User: The target is an archaeal thioredoxin: MPLLDRLNRIVGGTISDLREGSFDDFVEGSRLAFVDFWASWCRPCRAMAPVIRSLAREYTDIAFGKVDTEAERALAERFAVRSIPTYLLFRNGKVVERFPGVATRDRLARKIEKWR

The starting binder is a nanobody, numbered sequentially along its chain: DVQLVESGGGSVQAGGSLRLSCAASGKTNLIQTMGWFRQAPGKEREGVAAGEAFLGKTYYADSVKGRFTVSLDNAENTVYLQMNSLKPEDTALYYCAATRSLPLDPLPPESYDYWGQGTQVTVSS

Co-folded model of the target and the binder:
Amino acid sequence: MPLLDRLNRIVGGTISDLREGSFDDFVEGSRLAFVDFWASWCRPCRAMAPVIRSLAREYTDIAFGKVDTEAERALAERFAVRSIPTYLLFRNGKVVERFPGVATRDRLARKIEKWR
Amino acid sequence: DVQLVESGGGSVQAGGSLRLSCAASGKTNLIQTMGWFRQAPGKEREGVAAGEAFLGKTYYADSVKGRFTVSLDNAENTVYLQMNSLKPEDTALYYCAATRSLPLDPLPPESYDYWGQGTQVTVSS
Repeated sequence: MPLLDRLNRIVGGTISDLREGSFDDFVEGSRLAFVDFWASWCRPCRAMAPVIRSLAREYTDIAFGKVDTEAERALAERFAVRSIPTYLLFRNGKVVERFPGVATRDRLARKIEKWR
Repeated sequence: DVQLVESGGGSVQAGGSLRLSCAASGKTNLIQTMGWFRQAPGKEREGVAAGEAFLGKTYYADSVKGRFTVSLDNAENTVYLQMNSLKPEDTALYYCAATRSLPLDPLPPESYDYWGQGTQVTVSS
């Protein structure tokens, strides 16, 4: 195994901070992308962070990203994110699942598996 | 980088039906919503109907609700507009449009990134 791959397995999965300028390349460049729309003042978003991190560690073949809706209001408007947390699953750049509100790990995992 | 090509326009008598098609080609993987717009001479372009690609929700202007049906074929990147019970007031140049957005109200044209050249629909009395 290359050294970078071994280090990545030790540290775990990566969740990318997405901005308007990098968003399209991120979701288009991956077969599946899971995107977490959040804000720092959102207590339920913070409670879900360990769940999303756990999914990112399990599904290493999936791109995980997050969007700070306070910093990236245009992205929130583009996808009609009216409440947080909201999770979007993209397949080849198109939204295939939308999850407004807190969800269980199992529910999120089942939808990932549906499109995997 | 996205091209939209409409077809299916033509002339029909009031009460008749037409089916419009719009094929999307090029860099289509980011398209989230496709819609139909129309513009009659001397009037502003107005939204007629729209559909979300994979989530499936559809939207209609009040003036066409119950008469027009929008549908999407994601495998072919094609949107259709079935127009029934046509009225002379439906006479217009009909445009297909596409956007990378999922707006709550997709009928205003400002949300759309890509536009077709239009196909004429003429409804005679």

Reply: Every structure and binding change here is a computed prediction, not a measurement.

User: Does Ile31Pro render the binder less effective at binding the target?

Reply: Yes, it is predicted to be far less effective. Ile31, in CDR1, only grazes the target's Lys94, yet with proline the binder has no reliable placement. Proline restricts the backbone and removes its amide hydrogen, so it may disturb the loop's shape. The starting design remains the parent sequence.

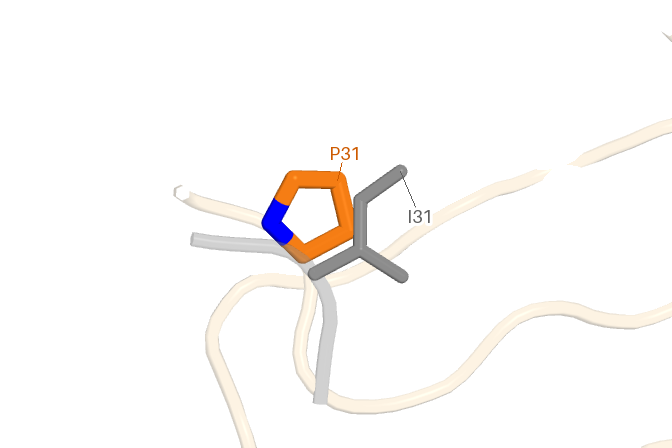
Ile31Pro is shown with the old side chain gray and the new one orange; target residues, blue in close-ups, are too distant to appear. The close-ups each come from a single predicted structure, whose polar contacts are dashed; the text goes by what most predictions agree on, which may be fewer bonds.

User: Is Leu55Tyr an improvement or a regression over the parent sequence?

Reply: A large predicted regression. Leu55, in CDR2, rests against Val95 on a target strand, a good match between aliphatic side chains. The tyrosine variant has no dependable docked position, perhaps because a bulky ring with a polar tip fits that surface poorly.

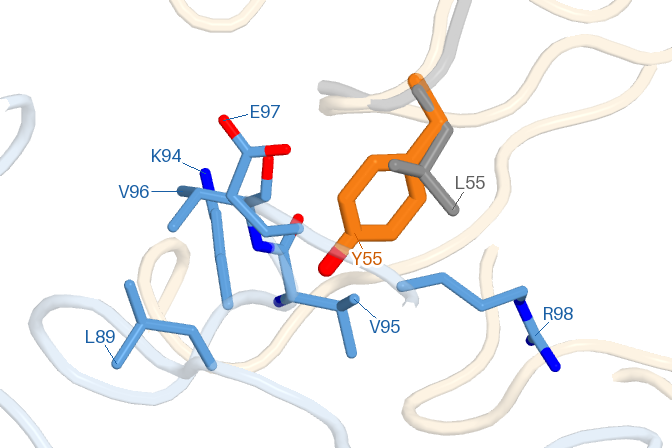
Leu55Tyr is overlaid on the parent pose beside target residues including Val95, Val96 and Glu97.

User: Does Phe54Glu outperform the parent sequence?

Reply: No, it is predicted to underperform. Phe54 in CDR2 lies against the target's Lys94 and Val96, and with glutamate the binding arrangement becomes uncertain. A nearby lysine might seem to welcome an acid, but placing a charge beside the nonpolar valine may cost more than it returns.

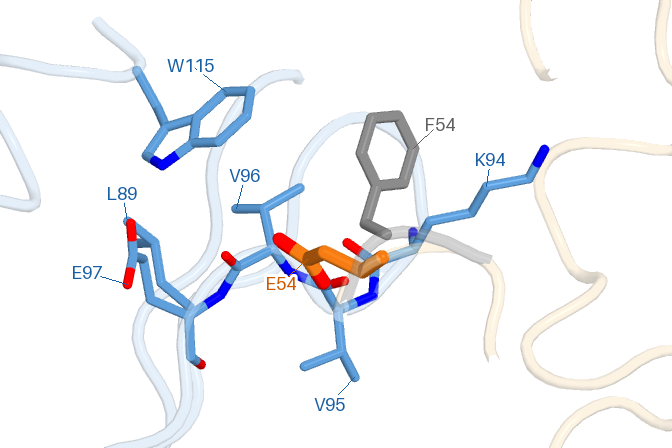
Phe54Glu is overlaid on the parent pose near target residues including Lys94, Val96 and Trp115.

User: Does Ser111Asn make the binder less effective?

Reply: Yes, predicted binding falls sharply. Ser111 in CDR3 makes no lasting contact with the target, yet the asparagine variant cannot be placed with confidence. The contacts do not explain this loss.

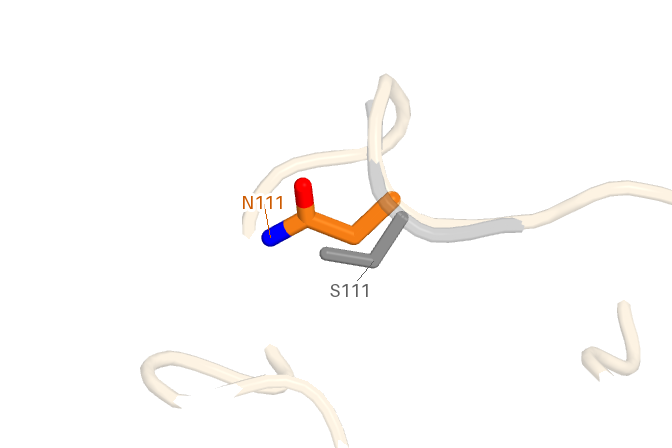
Ser111Asn is overlaid on the parent pose, with no target residue near enough to draw.

User: Is Ile31Lys an improvement or a regression?

Reply: A large regression in predicted binding. Isoleucine's faint contact with the target's Lys94 gives way to an unsettled complex. Repulsion between lysines is conceivable, but uncharged proline also fares badly, so losing isoleucine's support of CDR1 is a plausible common cause.

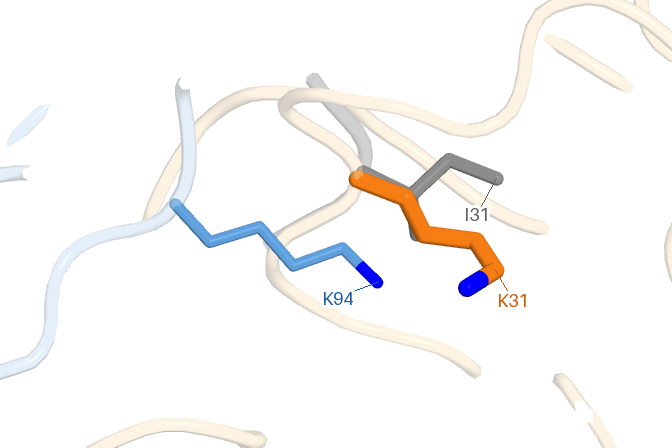
Ile31Lys is overlaid on the parent pose beside the target's Lys94.

User: Does Leu55Lys outperform the parent sequence?

Reply: No, it is expected to underperform badly. Leucine covers the target's Val95, whereas lysine yields no trustworthy pose. Together with the tyrosine result, this suggests that the site prefers a branched, nonpolar side chain to a longer one with a polar end.

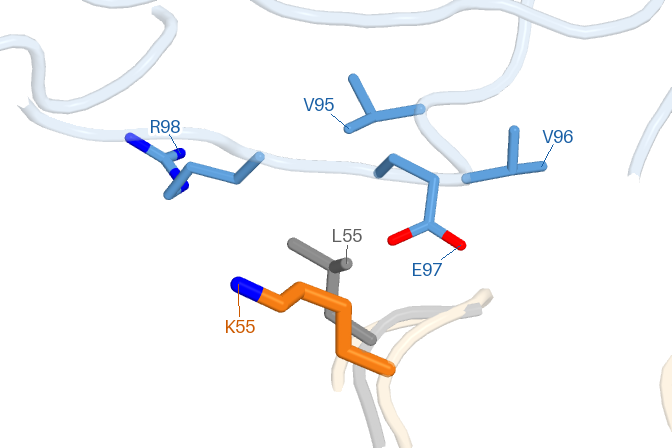
Leu55Lys is overlaid on the parent pose along the target's Val95, Val96, Glu97 and Arg98.

User: Does Lys27Gln render the binder less effective?

Reply: Yes, it is modelled as less effective. Lys27 in CDR1 forms a salt bridge with Glu28 on a target helix. Neutral glutamine keeps no consistent contact, and the binder docks differently, so the charge pair probably helps orient this parent sequence.

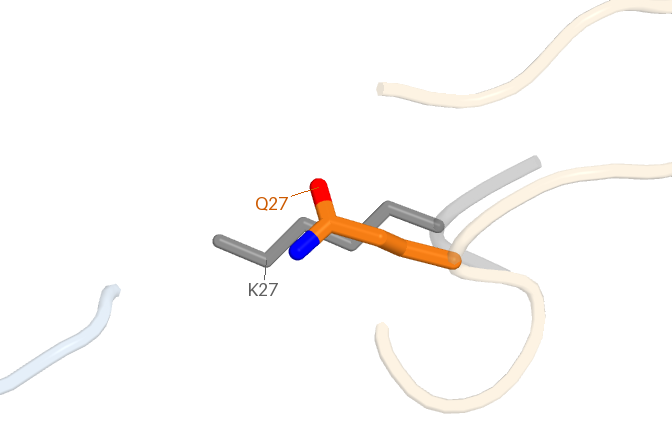
Lys27Gln is shown with the old binder overlaid on the new pose and no target residue within drawing range.

User: Is Ile31Leu an improvement or a regression?

Reply: A large predicted regression. Even this isomer leaves the docking unresolved, although isoleucine only brushes the target's Lys94. Proline, lysine and leucine all lack isoleucine's branch at the beta carbon, which suggests that its exact shape matters within the binder.

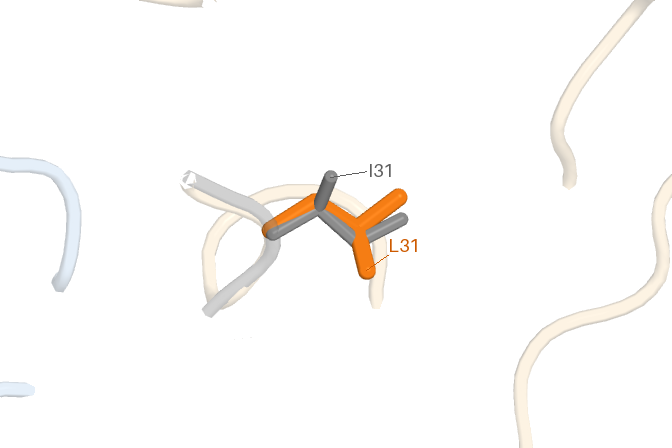
Ile31Leu is overlaid on the parent pose, with no target residue close enough to show.

User: Does Asn29Lys outperform the parent sequence?

Reply: Yes, by a wide predicted margin, and it becomes the parent sequence. Asn29 in CDR1 touches and hydrogen-bonds to the target's Glu28. Lysine keeps the packing, loses that bond, and uses its backbone to hydrogen-bond to the target's Lys94.

The backbones of binder Thr28 and Ile31 also gain bonds to Lys94, while framework Asn77 loses its own, and binder Leu55 extends onto the target's Val96. No salt bridge appears at position 29, so the gain probably comes from CDR1 settling around Lys94, whose positive tip suits backbone carbonyls.

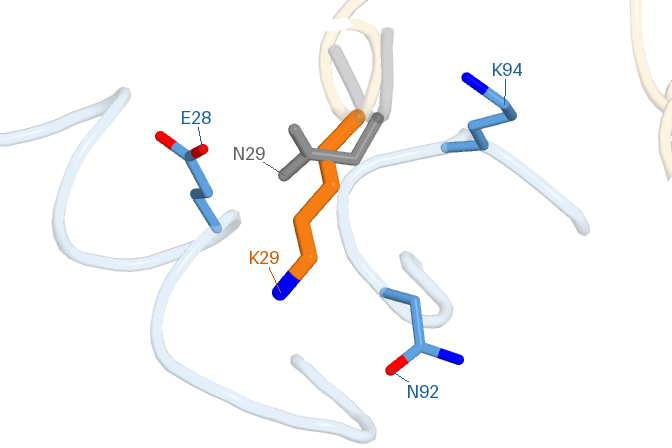
Asn29Lys is shown with the target's Glu28, Asn92 and Lys94.

User: Does Leu55Thr make this new parent sequence less effective?

Reply: Yes, far less effective in the prediction. Leu55 now spans the target's Val95 and Val96, and threonine leaves no convincing bound arrangement. Being shorter and partly polar, it probably cannot cover the valines. Like tyrosine and lysine, it points to a need for leucine's size and hydrophobicity.

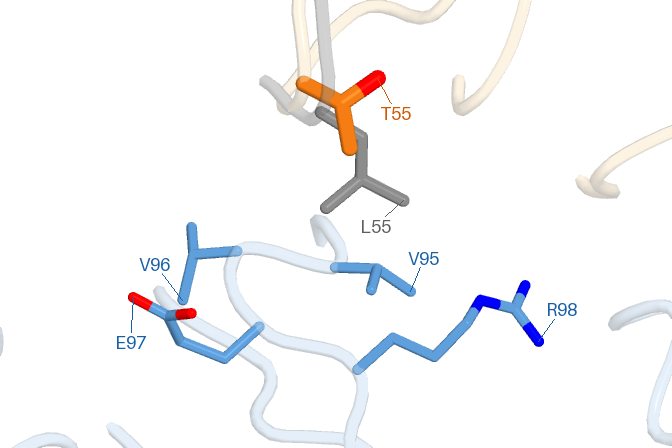
Leu55Thr is overlaid on the parent pose next to the target's Val95, Val96, Glu97 and Arg98.

User: Is Arg100Lys an improvement or a regression?

Reply: Neither; it is predicted to perform on par, so arginine stays. Both residues at this CDR3 position form a salt bridge with the target's Asp24 and a backbone hydrogen bond to its Arg78. Lysine avoids arginine's close approach to the positive charge of Arg78, but that brings no evident benefit.

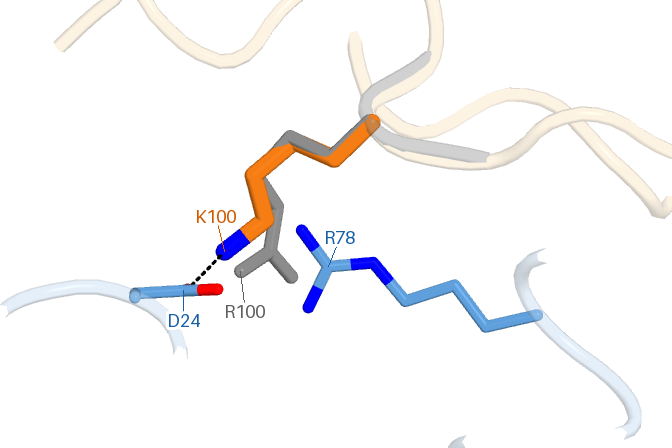
Arg100Lys is shown with the target's Asp24 and Arg78.

User: Does Arg100Asn outperform the parent sequence?

Reply: No, its computed binding is far worse. Asparagine preserves the backbone bond to the target's Arg78 but loses the salt bridge to its Asp24. Since lysine is tolerated, the important feature appears to be a positive charge on a side chain long enough to reach that acid.

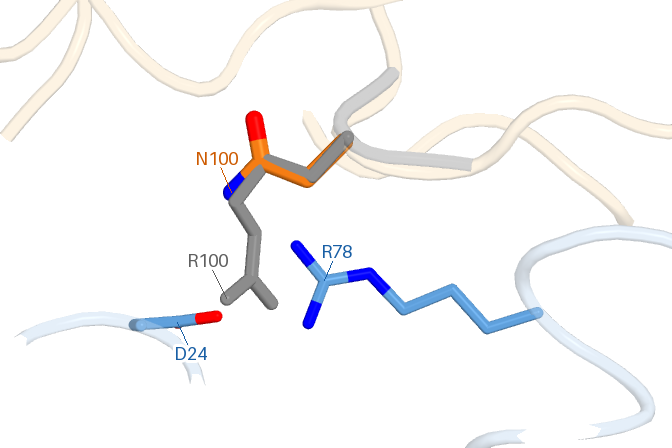
Arg100Asn appears beside the target's Asp24 and Arg78.

User: Does Leu104Asp render the binder less effective?

Reply: No, it is predicted to be more effective, and the edit joins Asn29Lys in the parent sequence. Leu104 in CDR3 leans on Ala80 and Arg82 in a target loop, and aspartate trades that packing for a salt bridge with Arg82. The gain could reflect either the new charge pair or the removal of a greasy side chain from a charged neighborhood; this step cannot separate them.

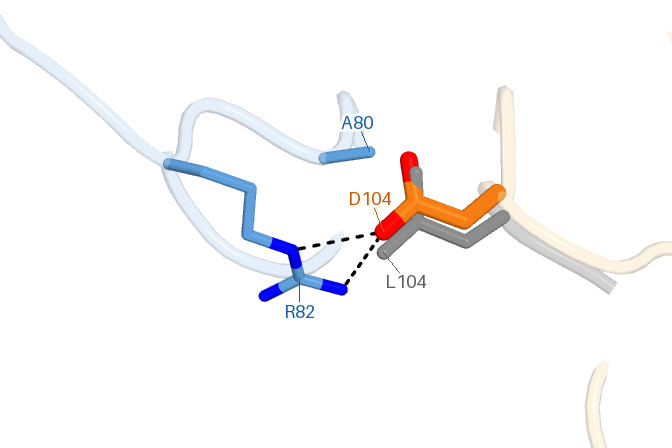
Leu104Asp is shown with the target's Ala80 and Arg82.

User: Is Gln32Trp an improvement or a regression?

Reply: A large regression in modelled binding. Gln32 in CDR1 sits against the target's Phe79 and hydrogen-bonds to the backbone of its Gly93 and Val95. With tryptophan, no well-defined complex emerges. The large indole probably crowds this spot and cannot reproduce an amide's ability to both donate and accept hydrogen bonds.

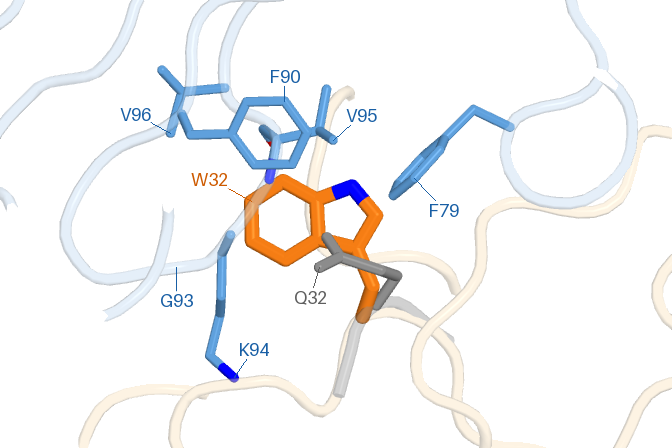
Gln32Trp is overlaid on the parent pose among target residues including Phe79, Gly93 and Val95.

User: Does Lys29Thr outperform the parent sequence?

Reply: No, they are predicted to perform alike, and lysine stays. Threonine retains the packing against the target's Glu28 and the backbone bond to its Lys94, and adds a hydrogen bond to Glu28. Positive charge therefore seems unnecessary here. What lysine and threonine share, and the original asparagine lacks, is the backbone bond to Lys94.

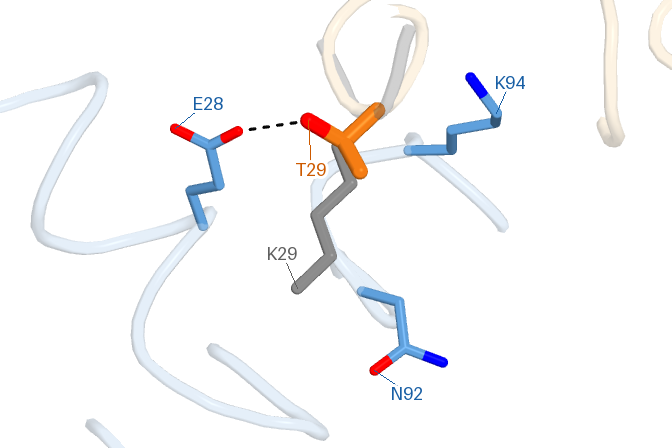
Lys29Thr appears with the target's Glu28, Asn92 and Lys94.

User: Does Asp104Gly make the binder less effective?

Reply: No, it is expected to be about equally effective, so aspartate remains. Glycine gives up the salt bridge and only skims the target's Ala80 and Arg82. Because that costs so little, the earlier gain at this position may owe more to removing leucine than to pairing charges.

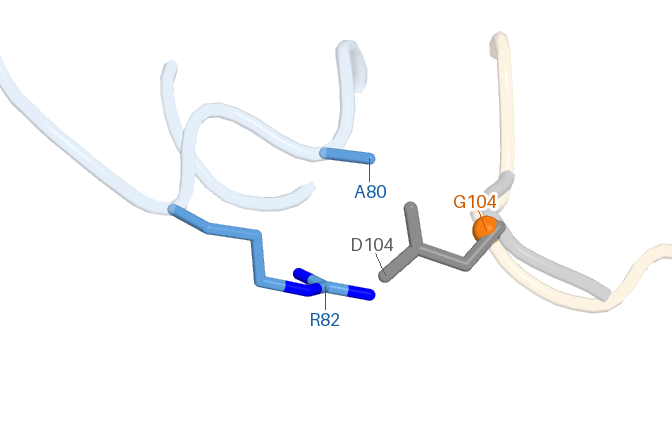
Asp104Gly appears beside the target's Ala80 and Arg82.

User: Is Pro103Gly an improvement or a regression?

Reply: Neither; predicted binding is on par, and proline stays. Pro103 in CDR3 has only glancing contact with the target's Arg78, and glycine lightly meets Arg78 and Ala80, so the rigid ring seems dispensable.

Contacts shift in CDR2, however. Binder Phe54 leaves the target's Lys94 and picks up its Val95, Glu97 and Arg98, while binder Leu55 loses both valines. Those changes may offset each other.

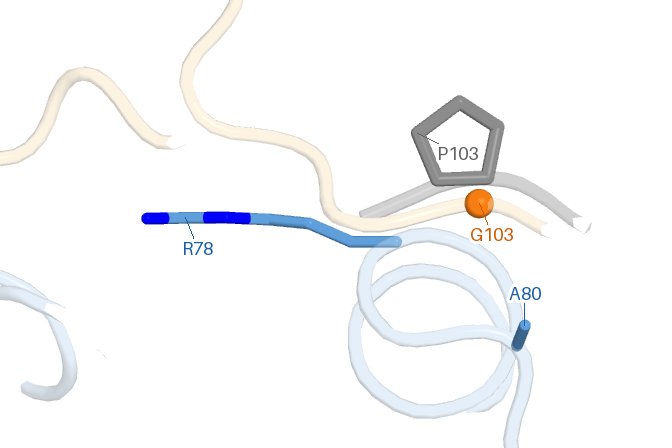
Pro103Gly is shown with the target's Arg78 and Ala80.

User: Does Phe54Gly outperform the parent sequence?

Reply: Yes, it is predicted to outperform it, and the edit is kept. Phenylalanine presses on the target's Lys94 and Val96, whereas glycine scarcely reaches that strand. In exchange, binder Leu55 gains a backbone-to-backbone hydrogen bond with the target's Val95, framework Asn74 meets the target's Lys94, and binder Lys29 meets its Asn92.

Removing the ring probably lets CDR2 settle closer to the strand. Glutamate also removes it but fares worse in the starting design, so glycine's small size or flexibility may be what helps.

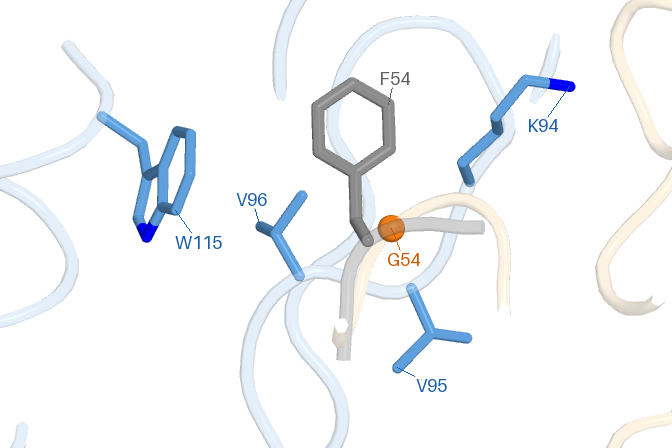
Phe54Gly is shown with the target's Lys94, Val95, Val96 and Trp115.

User: Which design is best overall?

Reply: Asn29Lys+Phe54Gly+Leu104Asp, which has a confidently modelled interface and far better predicted binding than the start.

Its sequence is: DVQLVESGGGSVQAGGSLRLSCAASGKTKLIQTMGWFRQAPGKEREGVAAGEAGLGKTYYADSVKGRFTVSLDNAENTVYLQMNSLKPEDTALYYCAATRSLPDDPLPPESYDYWGQGTQVTVSS

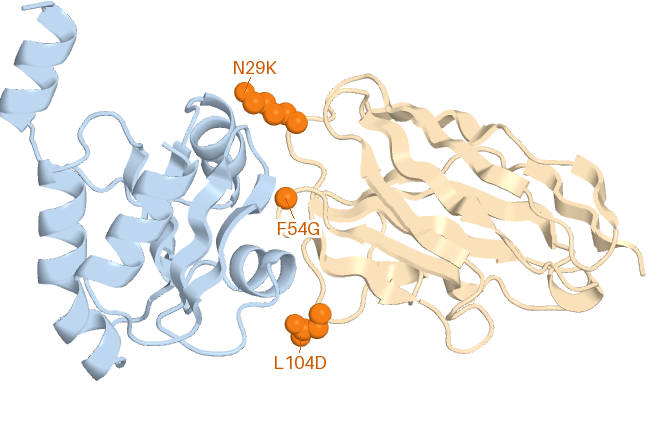
The final complex shows the target in pale blue and the binder in pale orange, with Asn29Lys+Phe54Gly+Leu104Asp as orange spheres.

User: What does this target want from a binder?

Reply: The predictions favor a close fit to the target strand around Lys94, Val95 and Val96, much of it made through backbone. In CDR1, the backbones of positions 28, 29 and 31 bond to Lys94, with lysine or threonine serving at 29. The amide of binder Gln32 bonds to the target's backbone, and binder Leu30 lies against the target's Asp24, Glu28 and Gly93. In CDR2, they favor glycine at 54 and a nonpolar leucine at 55 covering the valines.

In CDR3, they favor a long, positive side chain at 100 facing the target's Asp24. Binder Leu102, though never edited, bonds to the backbone of the target's Arg78 and contacts its Phe79 and Val95. Position 103 tolerates glycine, and 104 does about as well with glycine as with aspartate, which is preferred to leucine.

The predictions argue against glutamate at 54, polar or charged replacements at 55, a bulky ring at 32 and a short neutral residue at 100. They also favor keeping binder Lys27, Ile31 and Ser111, where every edit tried sets the starting design back, even though the last two have little or no contact with the target in that design.